# Shaping a minibinder against a RecA-dependent nuclease

The target is a protein from an unclassified Nitrosomonas, annotated as a recombination enhancement, RecA-dependent nuclease. The sequence used here may represent a single domain.

Target sequence: MTKAERDHMNSVSSTGCILCREFDGMRTPGQVHHVADGSNPRNSYMTVCLCEAHHTGEIGLHGIGPKKFCRLFKLPNEFYLLGLQNKFLAMDRSFL

Starting minibinder, 82 residues: SSEAAEYAEEVSRADAKGELTVEERQRYIVKGLRLVAFSDQELSDAIVDAALGVHRRLMRGEVDRSTIKELERILREIAERL

Backbone model:
């Protein structure tokens, strides 16, 4: 993994859970999740930060699966999360 | 579907005793939302909006009896659409 890839994933982790931010403006600590794009090895730039409740919890992405998760949270598809992540990365970079 | 109605009745009976802790309400809500998510039928926008509203209350720690009653209503509505 390159330095650039490591730095990106650290930045992703630092945004906090993007769903907590989007829905409630809350900075909840989270885990880095790879959005599956069919690549092998997984693409480090196809990553988002999700808290336990939204990631591995009982109604999280892994708890109910991507299709039901997107239905419940009114996301068009799993890739929409990358748009939210990029929005918050941009917002965090412009701070200061 | 019948699972949703049965769970709504279980939640209603537990809530009626007036002895549920915050943690118990949270567990009921999470399991209820999981049942909504695993519904085989197409969920209306209204049901999804209501379920998401309950989820947002849960994430904010707002797990009072009104949140429980909204969960029960959602589960019963899902059961009735069969």
């Amino acid at each position: 993994m390159t330095k650039a890839e490591r730095d990106h994933m650290n930045s992703v982790s630092s945004t906090g859970c993007i769903l907590c931010r989007e829905f409630d403006g809350m900075r909840t600590p989270g885990q880095v999740h790879h959005v599956a794009d069919g690549s092998n090895p997984r693409n480090s730039y196809m990553t988002v930060c999700l808290c336990e409740a939204h990631h591995t919890g009982e109604i999280g992405l892994h708890g109910i699966g991507p299709k039901k998760f997107c239905r419940l949270f009114k996301l068009p598809n799993e890739f929409y999360l990358l748009g939210l992540q990029n929005k918050f990365l941009a917002m965090d970079r412009s701070f200061l | 579907s019948s699972e949703a109605a049965e769970y709504a009745e279980e939640v209603s009976r537990a809530d009626a005793k007036g002895e549920l802790t915050v943690e118990e309400r949270q567990r009921y809500i999470v399991k209820g939302l999981r049942l909504v998510a695993f519904s085989d039928q197409e969920l209306s926008d209204a049901i999804v909006d209501a379920a998401l509203g309950v989820h947002r209350r849960l994430m904010r720690g707002e797990v009072d009896r009104s949140t429980i009653k909204e969960l029960e209503r959602i589960l019963r509505e899902i059961a009735e659409r069969l």

The target's site combines nonpolar side chains (Phe23, Ile59, Ile64, Leu72, Phe73) with acidic ones (Asp24, Glu58) and basic ones (Lys68, Arg71, Lys74). The binder faces it with helix 2, helix 3 and the loop between them.

All structures are models, and every effect on binding comes from a computed interface score rather than an experiment. Each variant makes one replacement in the binder and is compared with the reference, the best design so far.

## Helix 2 and the adjoining loop

R34K replaces a helix 2 arginine that hydrogen-bonds to the backbone of target Glu58 and Gly63. Predicted binding is about the same, and the starting design remains the reference. The lysine rests against target Ile64 instead, while contacts around target Arg71 rearrange. A new salt bridge from binder Asp45 to that arginine may offset the lost bonds.

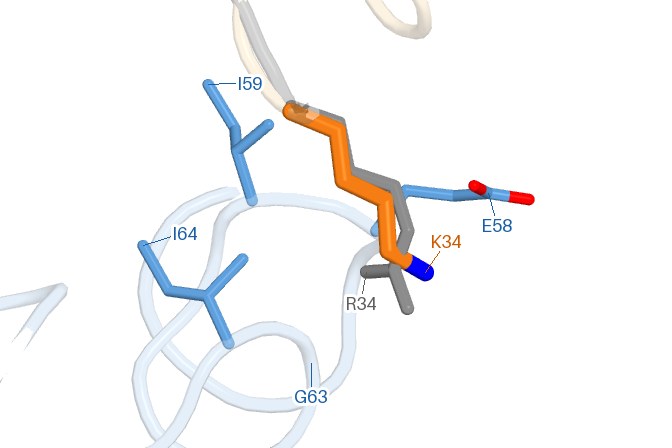
R34K near target Glu58, Ile59, Gly63 and Ile64, with the old side chain gray, the new one orange and target residues blue. These views use one predicted model apiece and draw its polar contacts as dashes; some don't hold up in repeat predictions, and the text doesn't count them.

In the binder's loop, Leu43 lies against target Arg71, and L43D swaps it for a short acid. Computed binding hardly moves, so leucine stays. The aspartate only grazes the arginine, but binder Glu42 now engages both target Arg71 and Lys68, which may compensate.

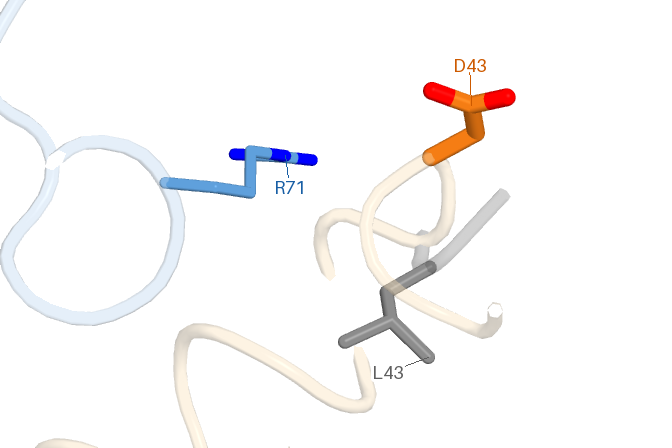
L43D beside target Arg71.

A37S adds a hydroxyl to a helix 2 alanine that touches target Ile64 and hydrogen-bonds through its backbone to target Arg71. The variant is inferior by the score and is set aside. Serine keeps the first contact but loses the hydrogen bond, suggesting that a polar group beside the isoleucine disturbs the local fit.

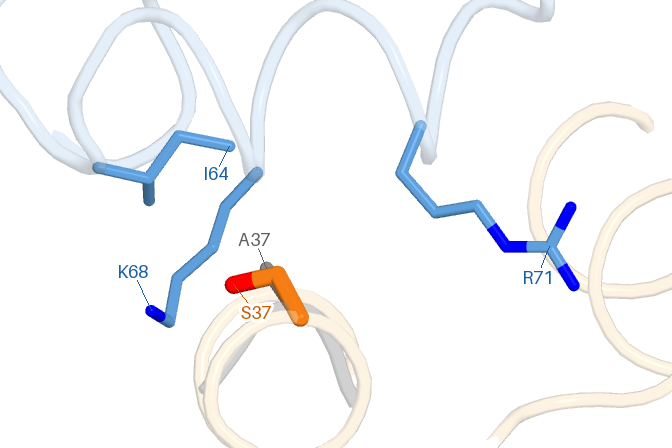
A37S with target Ile64, Lys68 and Arg71.

## Polar contacts on the two helices

On helix 3, binder Asp49 forms a salt bridge with target Lys74. D49Y puts a large aromatic ring in its place. Predicted binding is much weaker. The tyrosine lies against the lysine, whose salt bridge passes to binder Asp45. Either the lost charge or the added bulk could be responsible.

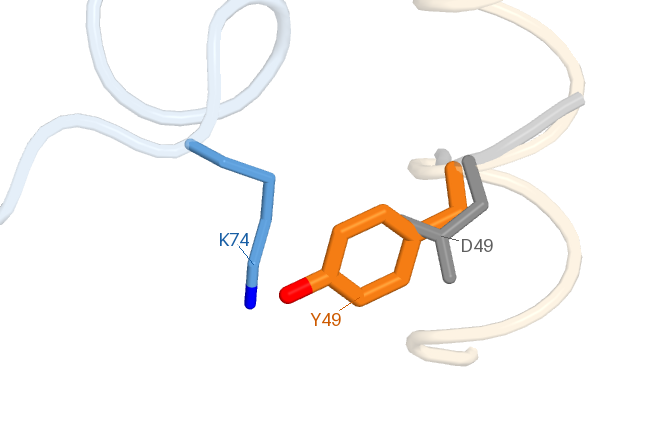
D49Y beside target Lys74.

D49G removes the same salt-bridging side chain altogether. By the model, this variant is about as likely to bind as the reference, which is retained. Glycine makes no lasting target contact, so the bridge appears dispensable, and bulk becomes the likelier explanation for the tyrosine result.

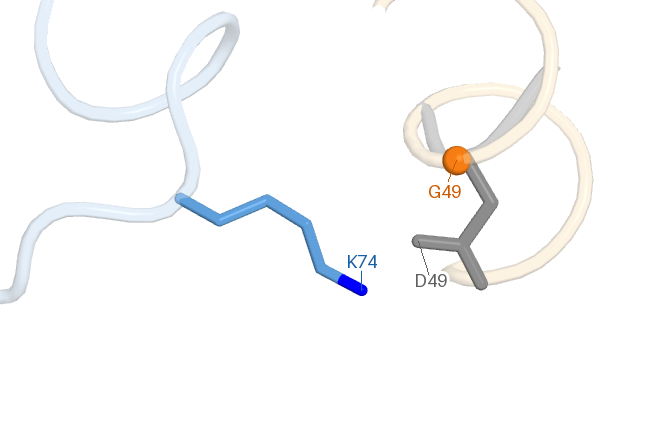
D49G beside target Lys74.

R34A cuts back to a methyl group the arginine that bonds to the backbone of target Glu58 and Gly63. Computed binding goes down. Alanine touches the glutamate but forms neither bond. Contacts around target Arg71 rearrange just as they do with lysine, so the difference probably lies in alanine's short reach or lack of charge.

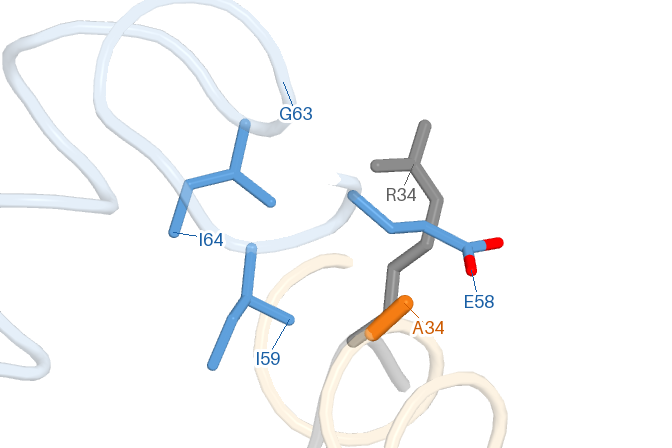
R34A with target Glu58, Ile59, Gly63 and Ile64.

D49S exchanges the aspartate paired with target Lys74 for a small, neutral, polar residue. Predicted binding is stronger, and this variant becomes the reference. Serine hydrogen-bonds to the lysine, apparently preserving a polar contact that glycine lacks without the bulk of tyrosine. Why it surpasses the salt bridge is not clear from the contacts.

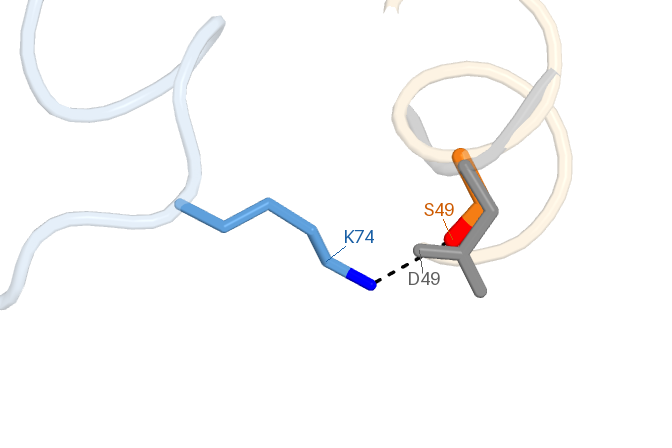
D49S beside target Lys74.

R34K is now made in the binder carrying Ser49, where the arginine lies against target Glu58 and still makes its backbone bonds. The replacement is expected to reduce affinity and is not kept. Lysine only brushes target Glu58, Ile59 and Ile64, and no compensating salt bridge appears. Its amino group seems an unreliable substitute for arginine's broad guanidinium group, which can span separate backbone carbonyls.

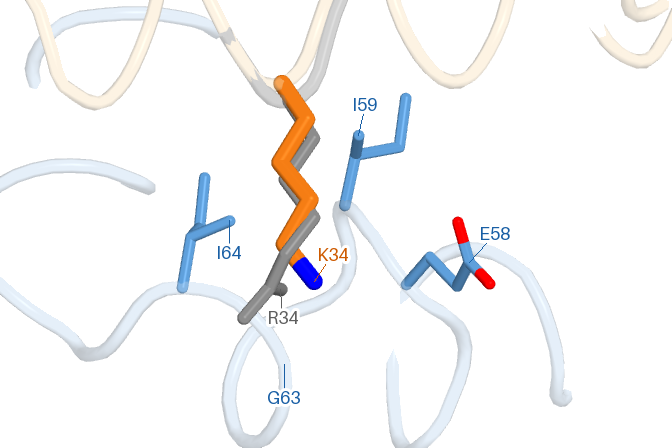
R34K in the Ser49 binder, with target Glu58, Ile59, Gly63 and Ile64.

## The target surface from Glu58 to Leu72

F38L trims the aromatic residue at the end of helix 2, which rests on target Ile64 and Lys68. Computed binding goes up, and the reference now carries both D49S and F38L. Leucine keeps the isoleucine contact while its backbone hydrogen-bonds to the lysine, which also gains a salt bridge with binder Asp40. The smaller side chain may let the lysine reach these polar partners.

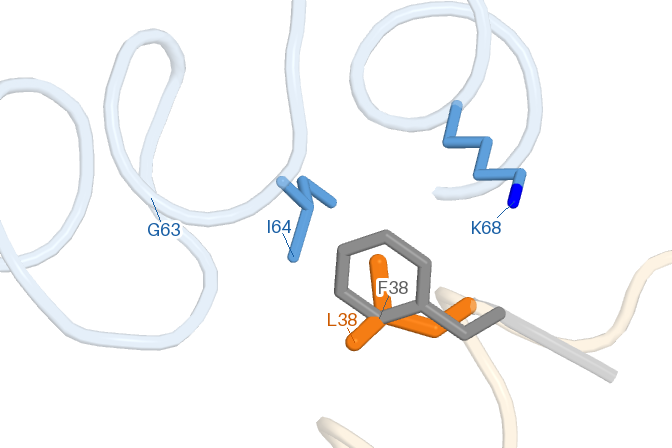
F38L with target Gly63, Ile64 and Lys68.

L43E places a glutamate where the loop leucine lies along target Arg71. The model rates this variant far less likely to bind. Despite its opposite charge, glutamate scarcely meets the arginine, and binder Ala37, Leu38 and Ser39 lose their backbone hydrogen bonds to the target. Unlike the earlier aspartate variant, this one gains no contacts through binder Glu42, which may explain the difference.

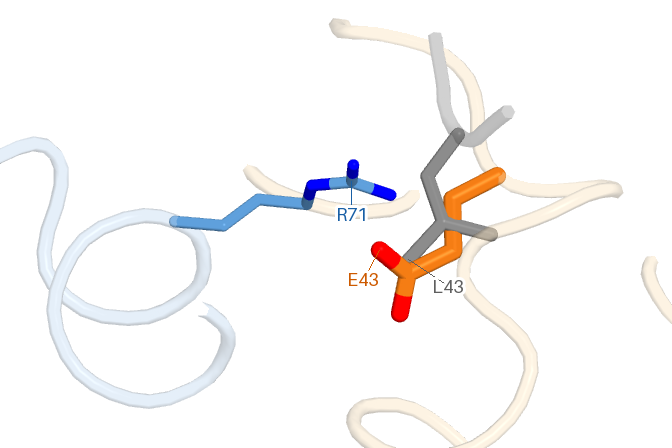
L43E beside target Arg71.

Binder Leu33 contacts target Ile59 from helix 2, and L33F enlarges it. Predicted binding is much weaker. The ring reaches both target Ile59 and Leu72, but binder Asp45 loses a salt bridge to target Lys74, and binder Val48 parts from target Arg71. The extra volume probably disturbs the seating of helix 3.

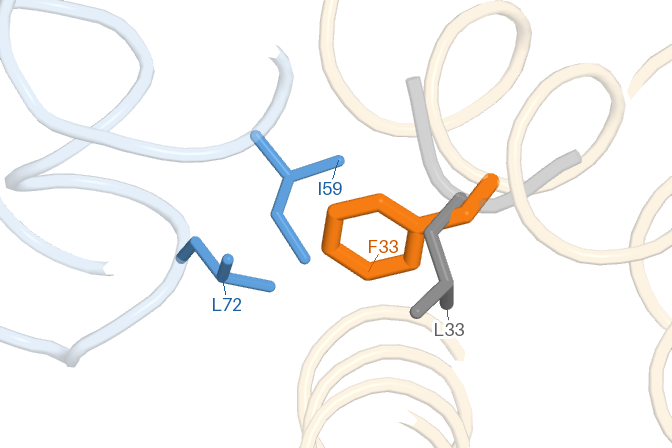
L33F with target Ile59 and Leu72.

L43I changes only the branching of the side chain against target Arg71. The score is essentially level, and the reference keeps leucine. Isoleucine makes the same contact, as might be expected of an aliphatic residue of equal size.

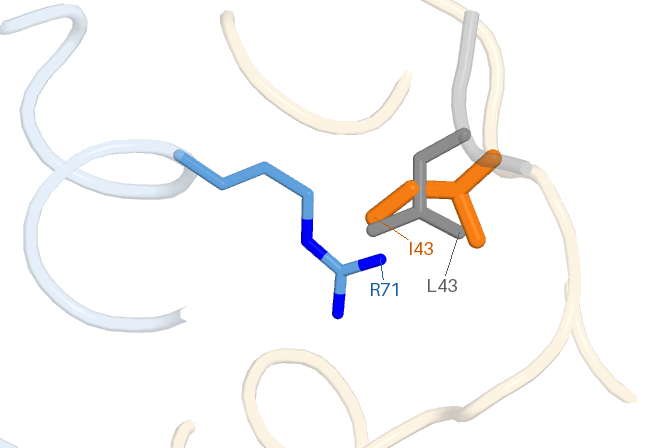
L43I beside target Arg71.

D40L makes a nonpolar residue of the loop aspartate that pairs with target Lys68. Computed binding falls. Leucine touches target Lys68 and Arg71, but the salt bridge is gone, as are the backbone bonds from binder Ala37 and Ser39 to the arginine. Binder Leu38 also leaves target Ile64. The new packing apparently cannot repay these losses.

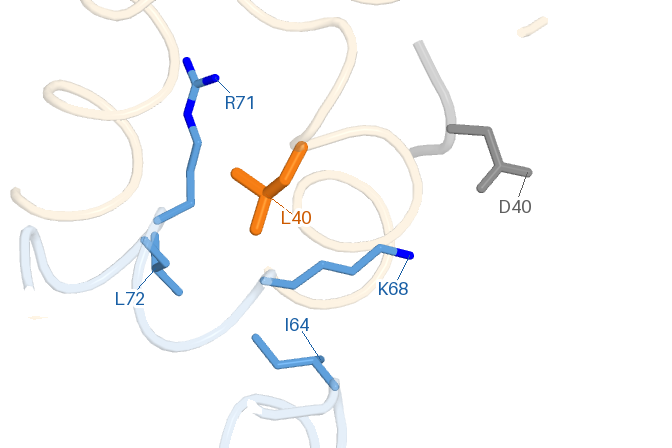
D40L with target Ile64, Lys68, Arg71 and Leu72, the earlier binder laid onto the variant's pose.

V30D introduces an acid on helix 2, where valine rests against target Glu58. The variant is far inferior by the score. The model cannot place it on the target with confidence, so its contacts are unknown, although repulsion between the two carboxylates is a plausible cause.

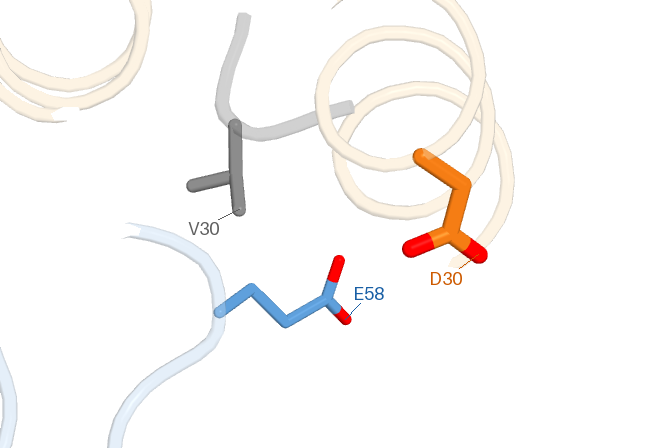
V30D near target Glu58, with the variant laid onto the reference pose.

## Helix 3 and its neighbours

Binder Arg56 lies against target Phe23, hydrogen-bonds to that residue's backbone and forms a salt bridge with target Asp24. R56F substitutes an aromatic ring. The replacement is expected to enhance affinity, and it joins the reference. Phenylalanine contacts target Phe23, Asp24, His54 and Phe73, a largely aromatic patch that probably suits a ring better than a charge.

Elsewhere, binder Leu52 reaches target Leu72, binder Met59 meets target Cys20, and binder Arg34 gains a salt bridge with target Glu58. Binder Leu33 and Val48 draw back from target Ile59 and Arg71, respectively.

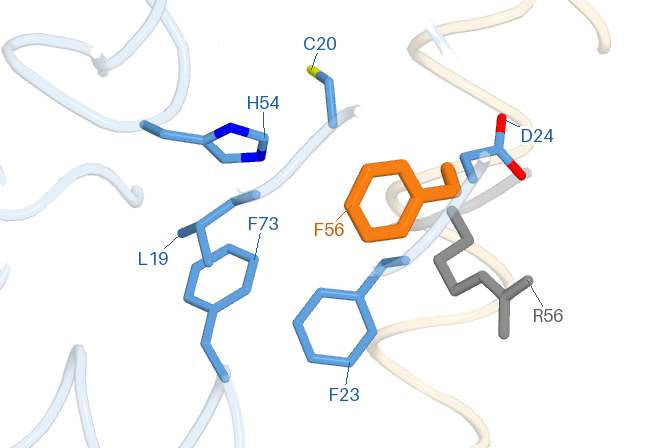
R56F with target Leu19, Cys20, Phe23, Asp24, His54 and Phe73.

L43F brings a ring to the loop position that touches target Arg71. Predicted binding is weaker. Phenylalanine finds no stable target contact, and binder Gln41 loses its backbone bond to the arginine. Shape, and not just nonpolar character, seems to matter here.

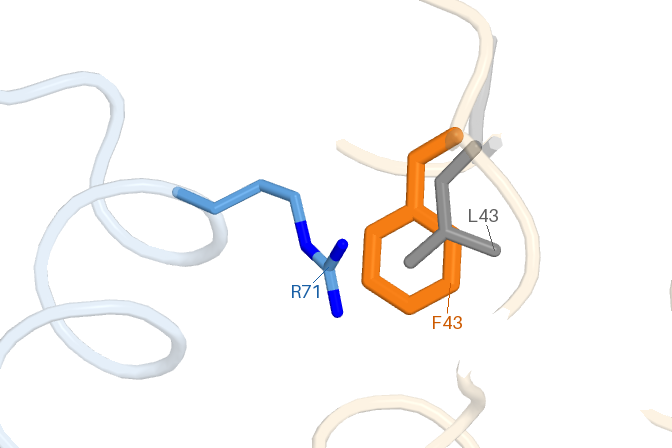
L43F beside target Arg71.

F56T puts a small polar residue in place of the ring that meets target Phe23, Asp24, His54 and Phe73. Computed binding drops sharply. Threonine only skims the aspartate, and binder Leu52 loses contact with target Leu72 and Lys74. Arginine and phenylalanine both reach this patch, whereas threonine is probably too short.

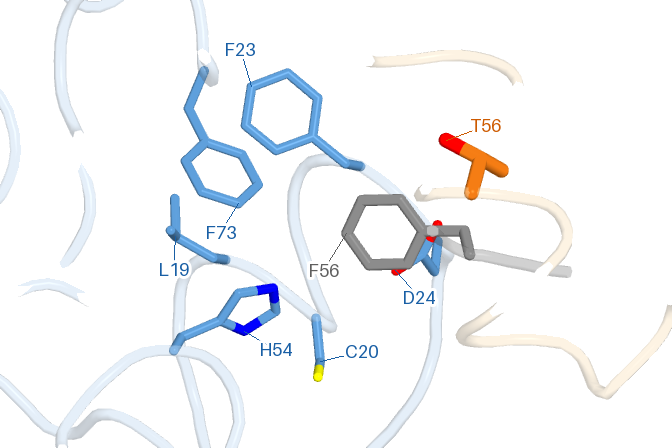
F56T with target Leu19, Cys20, Phe23, Asp24, His54 and Phe73.

A51K installs a long, charged side chain on helix 3, where alanine makes only glancing contact with target Leu72. By the model, the variant is much less likely to bind. No reliable arrangement of the complex emerges, so contacts cannot explain the result. Lysine may crowd the interface or upset the binder's own helix packing.

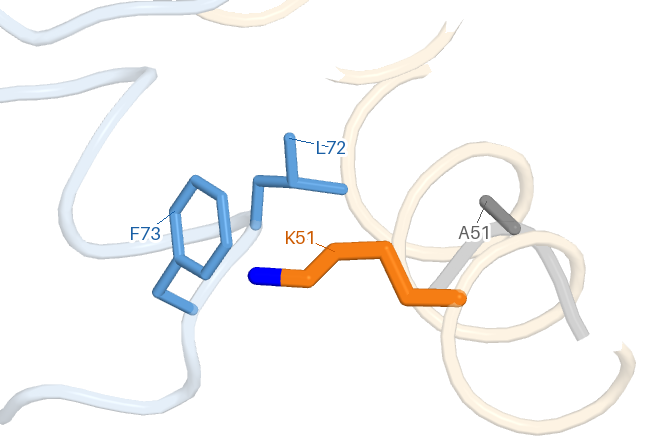
A51K near target Leu72 and Phe73, with the variant laid onto the reference pose.

L33F is made in the binder carrying Phe56, where the leucine is only just in touch with target Ile59. A large reduction in affinity is expected. The binder shifts, and the new ring has no steady target contact. Binder Val30 and Arg34 no longer rest on target Glu58, the arginine's bond to its backbone breaks, and binder Glu72 brings a like charge close to it. Both tests of this replacement suggest that the ring does not fit without displacing other contacts.

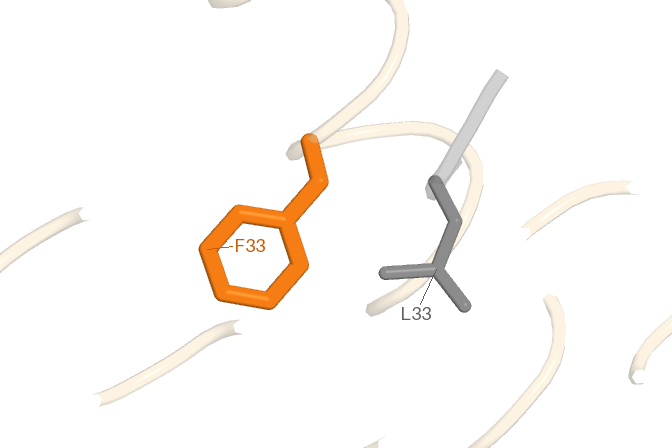
L33F in the Phe56 binder, with the earlier binder laid onto the variant's pose.

## The interface as a whole

The best design carries F38L, D49S and R56F, and its predicted binding is much stronger than that of the starting design. Its interface is modelled with confidence.

Final sequence: SSEAAEYAEEVSRADAKGELTVEERQRYIVKGLRLVALSDQELSDAIVSAALGVHFRLMRGEVDRSTIKELERILREIAERL

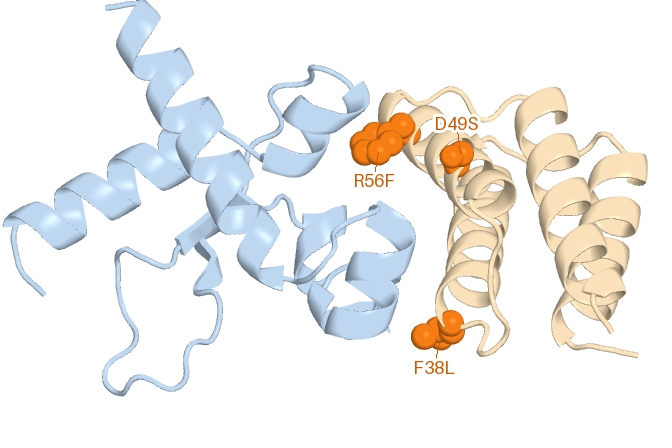
The final complex, with the target pale blue, the binder pale orange and the side chains changed by F38L, D49S and R56F as orange spheres.

On the binder's helix 2, the predictions favor arginine at 34 to bond to the target backbone, with small or medium nonpolar residues around it: Val30, Leu33, Ala37 and Leu38. In the loop, they favor aspartate at 40 facing target Lys68, and leucine or isoleucine at 43 beside target Arg71, which the binder's backbone also holds.

On helix 3, they favor serine at 49 for target Lys74 and phenylalanine at 56 for the aromatic patch. Binder Val48, Leu52, His55 and Met59 supply further packing, and Asp45 and Arg60 add salt bridges, though none of these is tested by replacement.

The predictions argue against aromatic rings at binder positions 33, 43 and 49, aspartate at 30, glutamate at 43 and lysine at 51. They also disfavor serine at 37, leucine at 40, and short side chains at 34 or 56.